# Nanobody substitutions against a DUF424 family protein

The target was a DUF424 family protein from a Thermoplasmata archaeon: MIYVKVHKRQGHICAAACDEELLGETLEEEPYCVTIKNEFFGGELVDDEDKATSALFQRSSSLNLFGERAVALAIEAGCIDPDNVVRIKGVPHAQMFAI

The starting nanobody, numbered sequentially along its chain, was: QVQLVESGGGPVEAGGSLRLSCAASGRLSGNDLLAWFRQAPGKEREFLSVLNWAGGTLSIADSVKGRFTMSRDPAKITVYLQMNGLKPEDTAVYYCAAVDGLGPVFFAFPGDYADWGQGTQVTVSS

Modelled complex:
Amino acid sequence: MIYVKVHKRQGHICAAACDEELLGETLEEEPYCVTIKNEFFGGELVDDEDKATSALFQRSSSLNLFGERAVALAIEAGCIDPDNVVRIKGVPHAQMFAI
Amino acid sequence: QVQLVESGGGPVEAGGSLRLSCAASGRLSGNDLLAWFRQAPGKEREFLSVLNWAGGTLSIADSVKGRFTMSRDPAKITVYLQMNGLKPEDTAVYYCAAVDGLGPVFFAFPGDYADWGQGTQVTVSS
């Protein structure tokens, strides 16, 4: 299961997603110190292969993703280049910004 | 909080180049976003470019793609905007802005950025 939260402004969509167990965790590894905050990531729980979430990612203006399952879904949706995934304490993280 | 100070603006002839600097004081983390905006007289602030402090440039606006390049120097805690092929319509006050990248930031919206510099004027003569 993964958490997915939608943030909307004036027709633009930001989707934040993380693996279920990562919500609320703090990851510290130079140059990163990040907390996977409930306010940003704490949305609906969905299946790791949820088609509606895949489609959401494809129409989003930005993506912020933590975890193997969340990142894999976005890669499979064609939204994230695997070469742009970074690891923080072994946890994959990826972002996408579209104009 | 991060204090930001822009420099490097000034008059320049059309077709010319300038490099703007934005020096940060205080602590930056790898997930901080640094962005350049500009504001021409009578217009809204326009997004130009954003980078992630650890990872480099994440986006650049189509209106300046190919002419403007954003970069950083971690040793000087500074971001740059290299502007080439300048046109009179590039005349504006140029601003540097910063925000924590792990929030609901729509990078093109100035209201999402927490810290701003004072701006530096760029004036392109024909």
């Amino acid at each position: 299961m993964i958490y997915v939260k939608v943030h909307k402004r004036q027709g633009h969509i930001c989707a934040a997603a993380c693996d279920e167990e990562l919500l609320g965790e703090t990851l510290e590894e130079e140059p990163y110190c990040v907390t996977i905050k409930n306010e940003f990531f704490g949305g609906e729980l969905v299946d790791d292969e949820d088609k509606a979430t895949s489609a959401l990612f494809q129409r989003s203006s930005s993506l912020n993703l933590f975890g193997e399952r969340a990142v894999a879904l976005a890669i499979e949706a064609g939204c994230i280049d695997p070469d742009n995934v970074v690891r923080i304490k072994g946890v994959p993280h990826a972002q996408m910004f579209a104009i | 909080q991060v204090q930001l100070v822009e420099s490097g603006g000034g008059p320049v002839e059309a077709g010319g180049s300038l490099r703007l600097s934005c020096a940060a004081s205080g602590r930056l983390s790898g997930n901080d976003l640094l962005a350049w905006f500009r504001q021409a007289p009578g217009k809204e602030r326009e997004f130009l470019s954003v980078l992630n402090w650890a990872g480099g440039t994440l986006s650049i606006a189509d209106s300046v793609k190919g002419r403007f390049t954003m970069s950083r120097d971690p040793a000087k805690i500074t971001v740059y905007l290299q502007m080439n092929g300048l046109k009179p319509e590039d005349t504006a006050v140029y601003y540097c802005a910063a925000v924590d990248g792990l929030g609901p930031v729509f990078f093109a919206f100035p209201g999402d950025y927490a810290d701003w510099g004072q701006g530096t004027q760029v004036t392109v003569s024909s």

All structures and binding effects here were computed rather than measured, so they may be mistaken.

## Phe106Arg

The first substitution, Phe106Arg in the binder's CDR3, was predicted to be neutral. The phenylalanine had rested against the target's His7 to Arg9 and His12 to Cys14. The arginine variant could not be placed reliably, leaving no contacts to interpret, and the starting design remained the reference, our best so far.

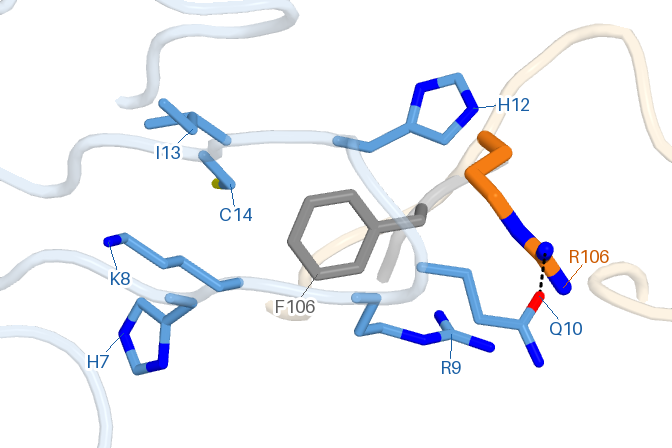
Phe106Arg, with the old side chain in gray, the new one in orange, and target residues including His7, Arg9 and His12 in blue. Only one of the repeated predictions is pictured each time, with dashes for its possible hydrogen bonds; a bond that most other predictions lack is treated as absent in the text.

## Phe107Pro

Next door, Phe107Pro made the modelled interaction stronger. Proline kept the target's Phe97 and Ile99 as partners but let go of Ala98. Elsewhere, binder Ser59 reached target Ile99, while binder Phe106 left target His7. Perhaps the rigid proline helped shape the loop while still covering this hydrophobic patch. The variant became the reference.

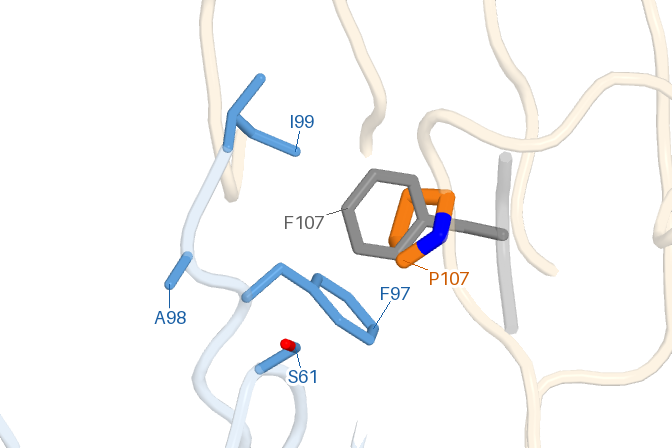
Phe107Pro beside target Phe97, Ala98 and Ile99.

## Val105Ile

Val105Ile, also in CDR3, left computed binding about the same. Valine had only grazed target Ser62 and Phe97, and isoleucine made a backbone hydrogen bond to Ser62. That extra bond brought no evident advantage, so valine stayed.

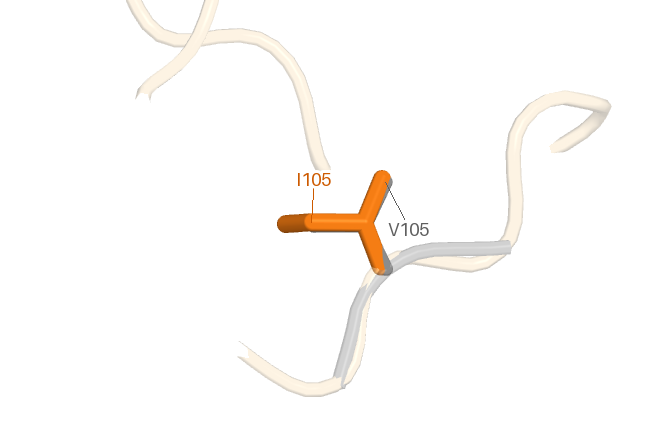
Val105Ile, with no target residue near enough to be drawn.

## Phe109Ser

Phe109Ser was predicted to be harmless. The CDR3 ring had lain against target Arg9, Gln10 and His12, whereas serine found no lasting partner. Hydrogen bonds appeared from binder Asn31 to target His93 and from the binder's Leu102 backbone to target Lys37, while one between binder Gly30 and target Pro31 disappeared. The ring seemed dispensable, but the reference stood.

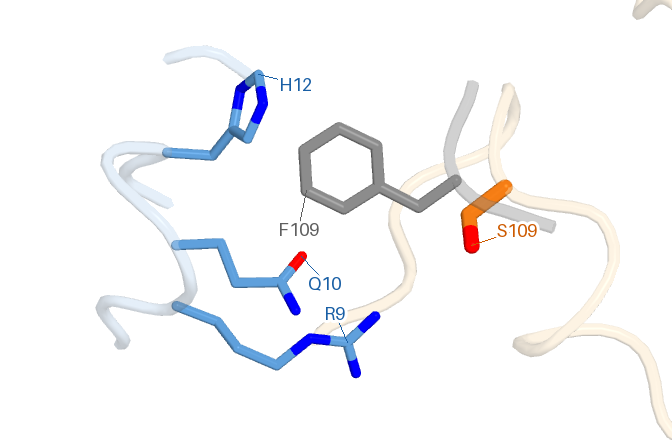
Phe109Ser near target Arg9, Gln10 and His12.

## Leu102Val

With Leu102Val in CDR3, the modelled interaction held steady. The shorter side chain kept target Val34 and traded Phe66 for Phe40 and Phe41. One set of hydrophobic contacts apparently served as well as the other, and leucine was retained.

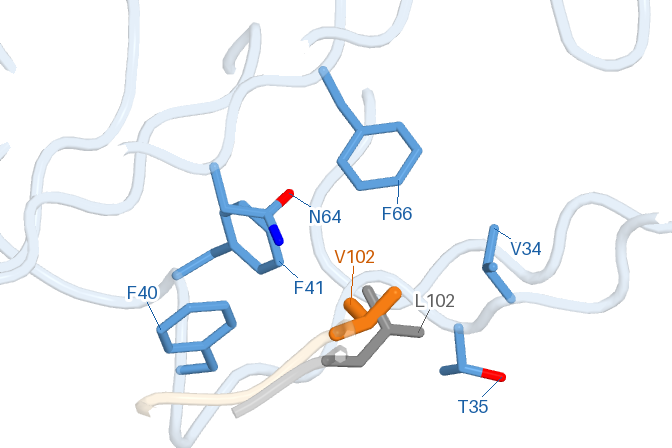
Leu102Val among target Val34, Phe40, Phe41 and Phe66.

## Asn52Gln and Gly101Leu

Together, Asn52Gln in CDR2 and Gly101Leu in CDR3 were predicted to destabilize the complex. Asparagine had hydrogen-bonded to target Gln95, and the glycine backbone to target Asn64. The variant gave no dependable binding geometry. Crowding was one possibility, but neither substitution could be blamed alone, and both were dropped.

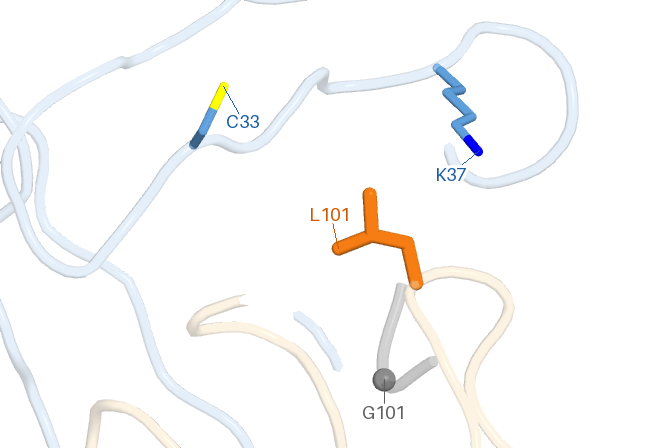
Gly101Leu, with the variant laid onto the earlier design's pose, near target Cys33 and Lys37.

## Ala108Gly

Ala108Gly was predicted to be neutral. This CDR3 alanine had merely brushed target Ile99, and glycine made no persistent contact. The methyl group probably contributed little, and the reference was unchanged.

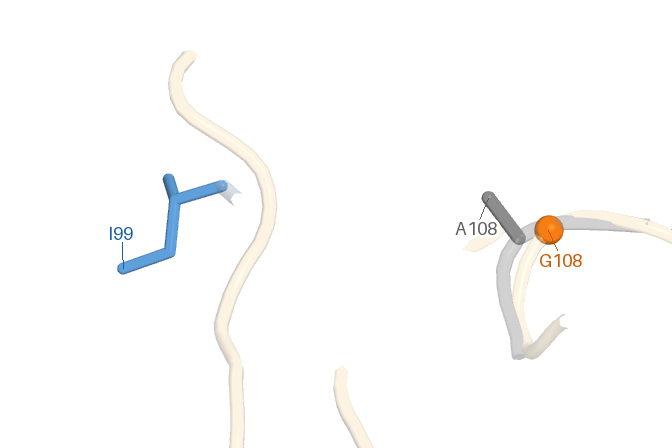
Ala108Gly beside target Ile99.

## Ser29Gly

Over in CDR1, Ser29Gly hardly moved computed binding. Serine had lightly touched target Pro31 and Cys33, and glycine skimmed only Pro31. Binder Asn31 gained a hydrogen bond to target His93 as binder Gly30 lost its bond to Pro31, possibly an even trade. The substitution was not kept.

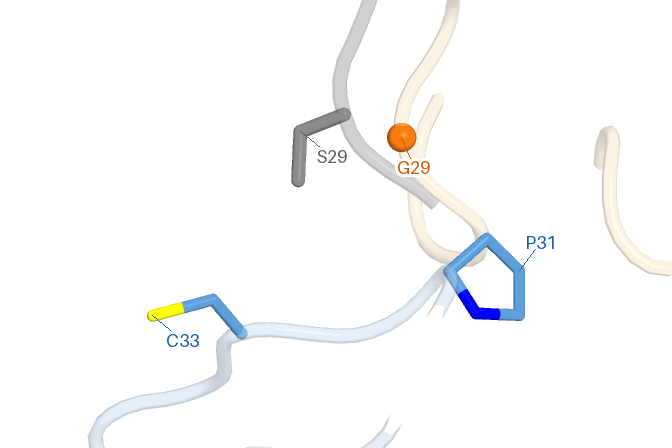
Ser29Gly near target Pro31 and Cys33.

## Asp112Trp

Computed binding went down with Asp112Trp in CDR3. Aspartate had formed a salt bridge with target Arg9, which tryptophan could not supply. Without a trustworthy placement for the variant, the lost charge and the added bulk could not be told apart as causes. Aspartate stayed.

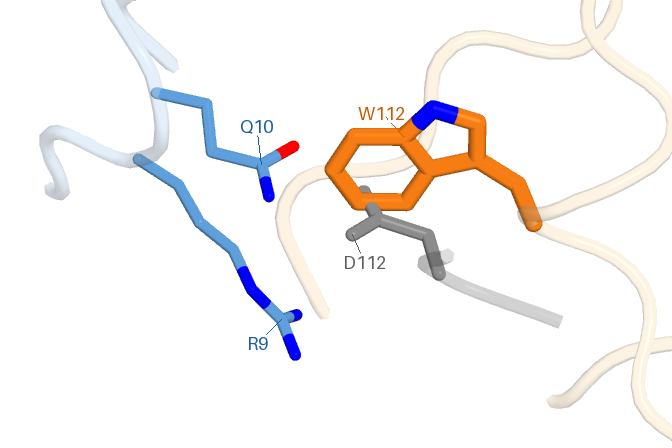
Asp112Trp beside target Arg9 and Gln10.

## Phe109Ile and Asp112Ile

The pair Phe109Ile and Asp112Ile was predicted to be harmless. Ile109 kept only target His12, Ile112 leaned on target Arg9 in place of the salt bridge, and binder Val105 settled against target Phe97. So the charge was dispensable in this setting, suggesting that tryptophan's trouble had been its size or shape. Neither substitution was carried forward.

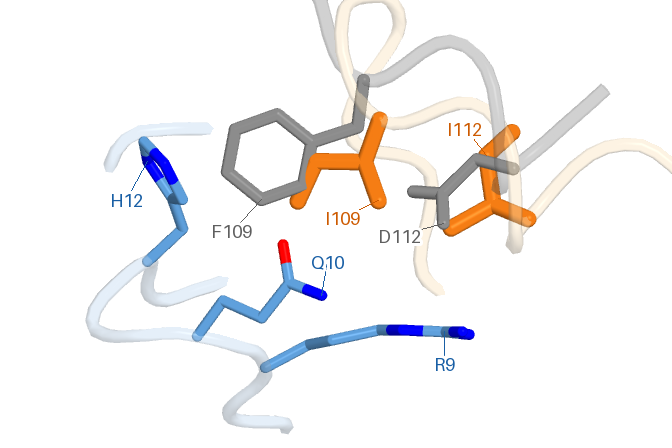
Phe109Ile and Asp112Ile with target Arg9, Gln10 and His12.

## Ser29Tyr and Asn52Lys

Ser29Tyr in CDR1 and Asn52Lys in CDR2 were jointly predicted to stabilize the complex. Tyrosine lay against target Cys33, which serine had scarcely reached. Lysine preserved the hydrogen bond to target Gln95 and added one to His93. Longer reach may have helped at either position, though neither substitution was tested alone. Both entered the reference, joining Pro107.

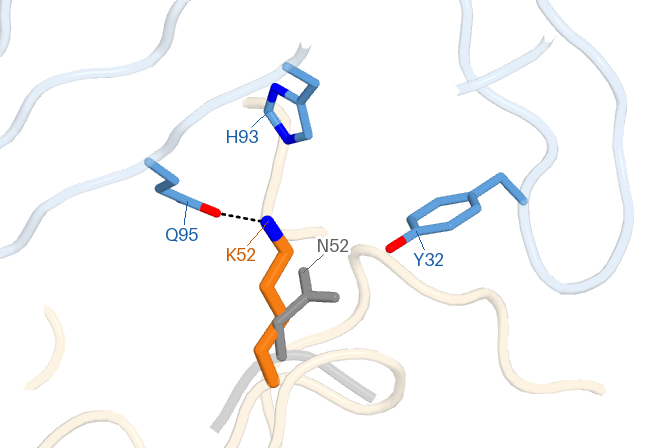
Asn52Lys with target Tyr32, His93 and Gln95.

## Gly101Arg

Gly101Arg made the modelled interaction far weaker. Glycine had brought the CDR3 backbone within hydrogen-bonding distance of target Asn64, and a long, charged side chain may not have fitted so close an approach. No convincing arrangement emerged to confirm that, and the variant was discarded.

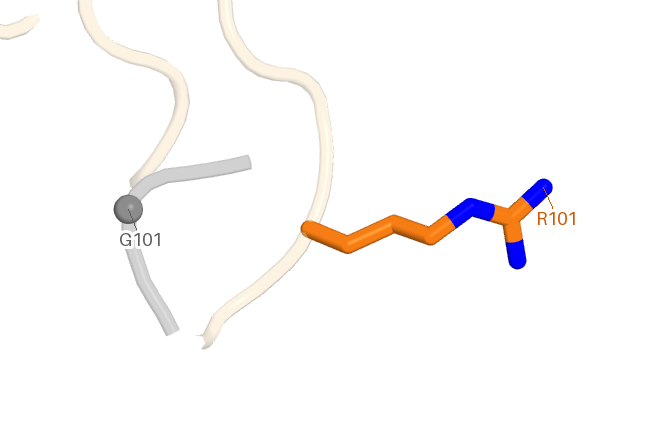
Gly101Arg, with the variant laid onto the earlier design's pose and no target residue near enough to be drawn.

## Leu102Phe and Val105His

Combining Leu102Phe and Val105His in CDR3 was predicted to be deleterious. Phenylalanine kept leucine's partners, target Val34 and Phe66. Histidine, unlike the loosely engaged valine, met target His7, Cys14 and Phe40 and made a backbone hydrogen bond to Ser62. But binder Pro104 lost His7 and Phe40, and binder Gly101 lost its bond to target Asn64. Histidine may have displaced the proline, although the two substitutions were not separated. Both were set aside.

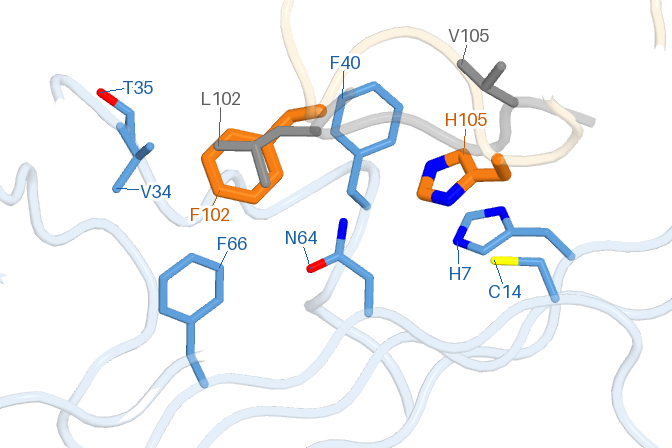
Leu102Phe and Val105His among target His7, Cys14, Val34, Phe40 and Phe66.

## Asn31Phe

With Asn31Phe in CDR1, computed binding fell. Asparagine had touched target Tyr32 and Val34 and hydrogen-bonded to His93. Phenylalanine contacted all of these, plus Phe66 and Ile88, but the hydrogen bond was gone, and binder Tyr29 came off target Cys33. Broader contact apparently did not repay those losses, so asparagine stayed.

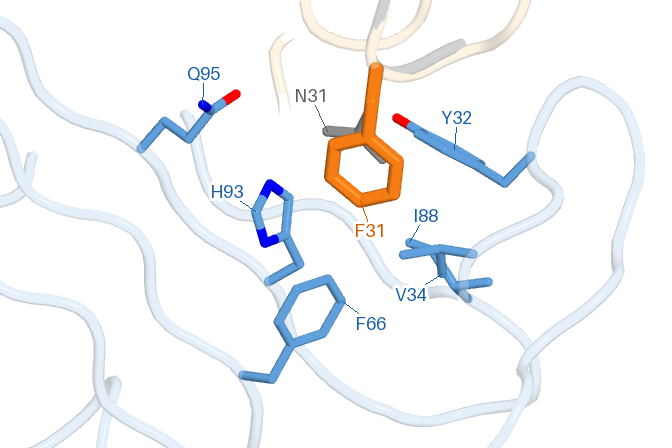
Asn31Phe among target Tyr32, Val34, Phe66, Ile88 and His93.

## Pro104Thr

Pro104Thr was predicted to be harmful. Both residues sat against target His7 and Phe40, so the contacts did not explain the result. Proline, which was retained, may have held CDR3 in a useful shape.

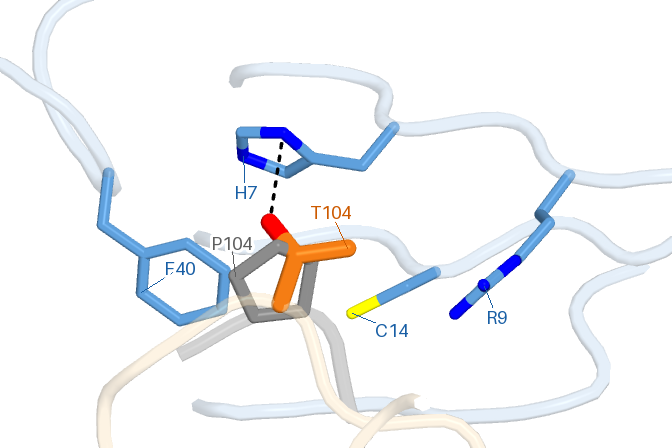
Pro104Thr near target His7, Cys14 and Phe40.

## Gly30Asp

Computed binding dropped sharply with Gly30Asp in CDR1. Glycine had made a backbone-to-backbone hydrogen bond with target Pro31. Aspartate instead pressed against Pro31 and Tyr32 and bonded to the Tyr32 backbone. Meanwhile, binder Arg27 lost its salt bridge to target Glu30, and binder Tyr29 lost target Cys33. The new side chain probably shifted the loop, and glycine was kept.

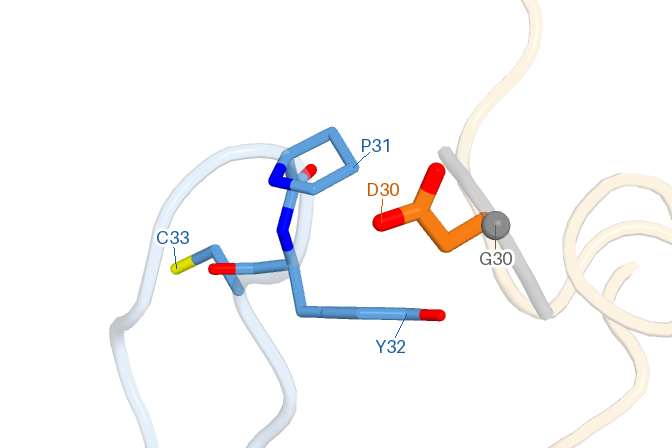
Gly30Asp beside target Pro31, Tyr32 and Cys33.

## Leu33Arg

Leu33Arg, also in CDR1, was predicted to be strongly deleterious. Leucine had rested on target Phe97, and the arginine variant's position on the target was uncertain. Putting a charge into that hydrophobic contact was a plausible cause. The reference did not change.

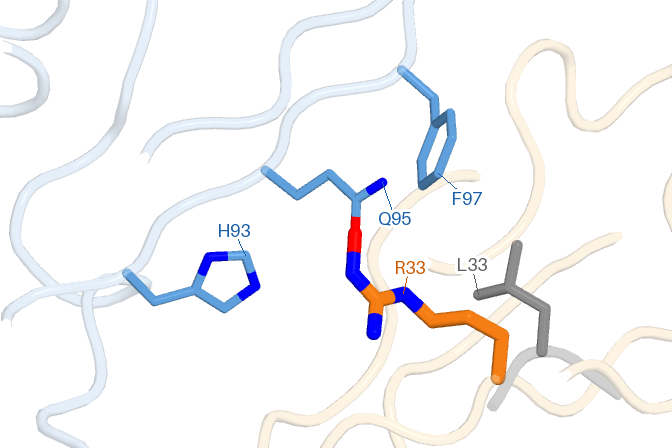
Leu33Arg near target His93, Gln95 and Phe97.

## Gly101His

The modelled interaction got weaker with Gly101His. In place of glycine's backbone bond to target Asn64, histidine touched and hydrogen-bonded to target Gln95, while binder Leu102 lost target Phe66. Like the leucine and arginine variants, this suggested little room for bulk here in CDR3. Glycine remained.

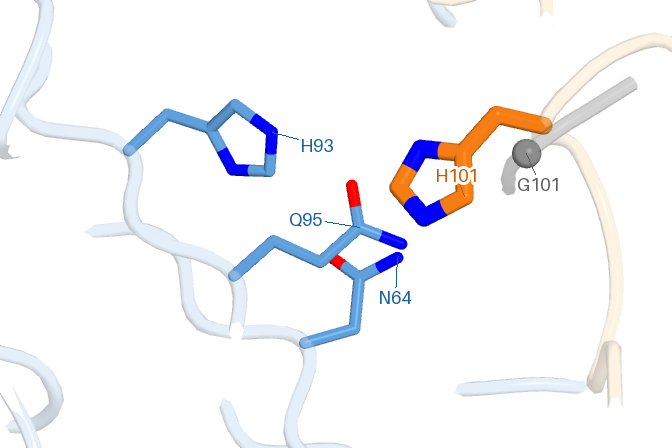
Gly101His with target Asn64, His93 and Gln95.

## Phe106Arg

Made on the current reference, Phe106Arg was predicted to be highly beneficial. Phenylalanine had contacted target Arg9, His12, Ile13 and Cys14. Arginine kept only Arg9 and His12, and brought its positive charge close to that of Arg9. Binder Asn31 gained a hydrogen bond to target Gln95 but left Val34, and binder Pro104 reached target Cys14. The hydrogen bonds from binder Lys52 to target His93 and binder Gly101 to target Asn64 were lost.

These contacts did not readily explain so large a gain, especially as like charges usually repel. Recall that the same substitution had looked neutral in the starting design, so its effect seemed to depend on those adopted since. This variant became the reference.

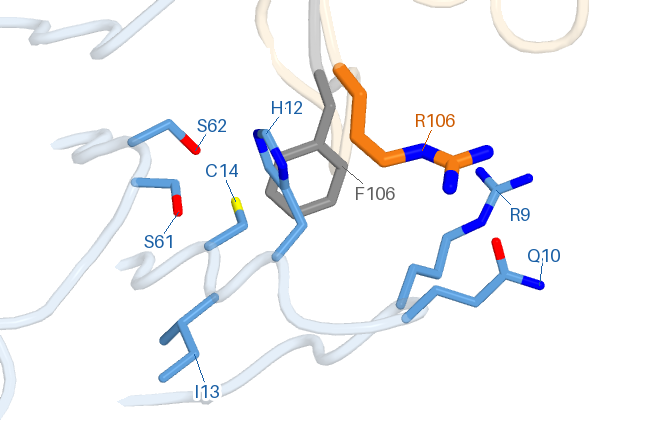
Phe106Arg near target Arg9, His12, Ile13 and Cys14.

## Ser29Tyr, Asn52Lys, Phe106Arg and Phe107Pro together

The best design overall carried these four substitutions, and its predicted binding was far stronger than at the start, with a confidently modelled interface.

Its sequence was: QVQLVESGGGPVEAGGSLRLSCAASGRLYGNDLLAWFRQAPGKEREFLSVLKWAGGTLSIADSVKGRFTMSRDPAKITVYLQMNGLKPEDTAVYYCAAVDGLGPVRPAFPGDYADWGQGTQVTVSS

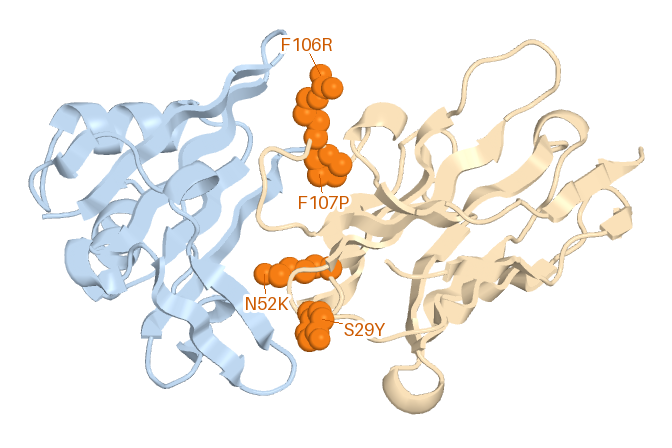
The whole final complex, with the target in pale blue, the binder in pale orange, and side chains that differ from the start as orange spheres.

So what did this target want from a binder? The predictions favored nonpolar cover for its Phe97 and Ile99, supplied by the binder's Leu33, Phe47, Leu58 and Pro107. They also favored an aliphatic residue at binder position 102, either leucine or valine, against target Val34, and proline at 104 against target His7 and Phe40.

Around target His93 and Gln95, they favored hydrogen-bonding side chains, namely binder Asn31 and Lys52, the latter adopted together with Tyr29 against target Cys33. Glycine was preferred at binder positions 30 and 101, where the backbone itself bonded to the target, finally at Pro31 and Gln95. Beside target Arg9 and His12, binder Arg106 was favored only once the other substitutions were present, while positions 109 and 112 allowed some variety.

The things to avoid, by these predictions, were large side chains at binder position 101, aspartate at 30, arginine at 33, threonine at 104, and bulky aromatics at 31 or 112. More generally, the predictions did not favor a bigger side chain that won new contacts at its neighbors' expense.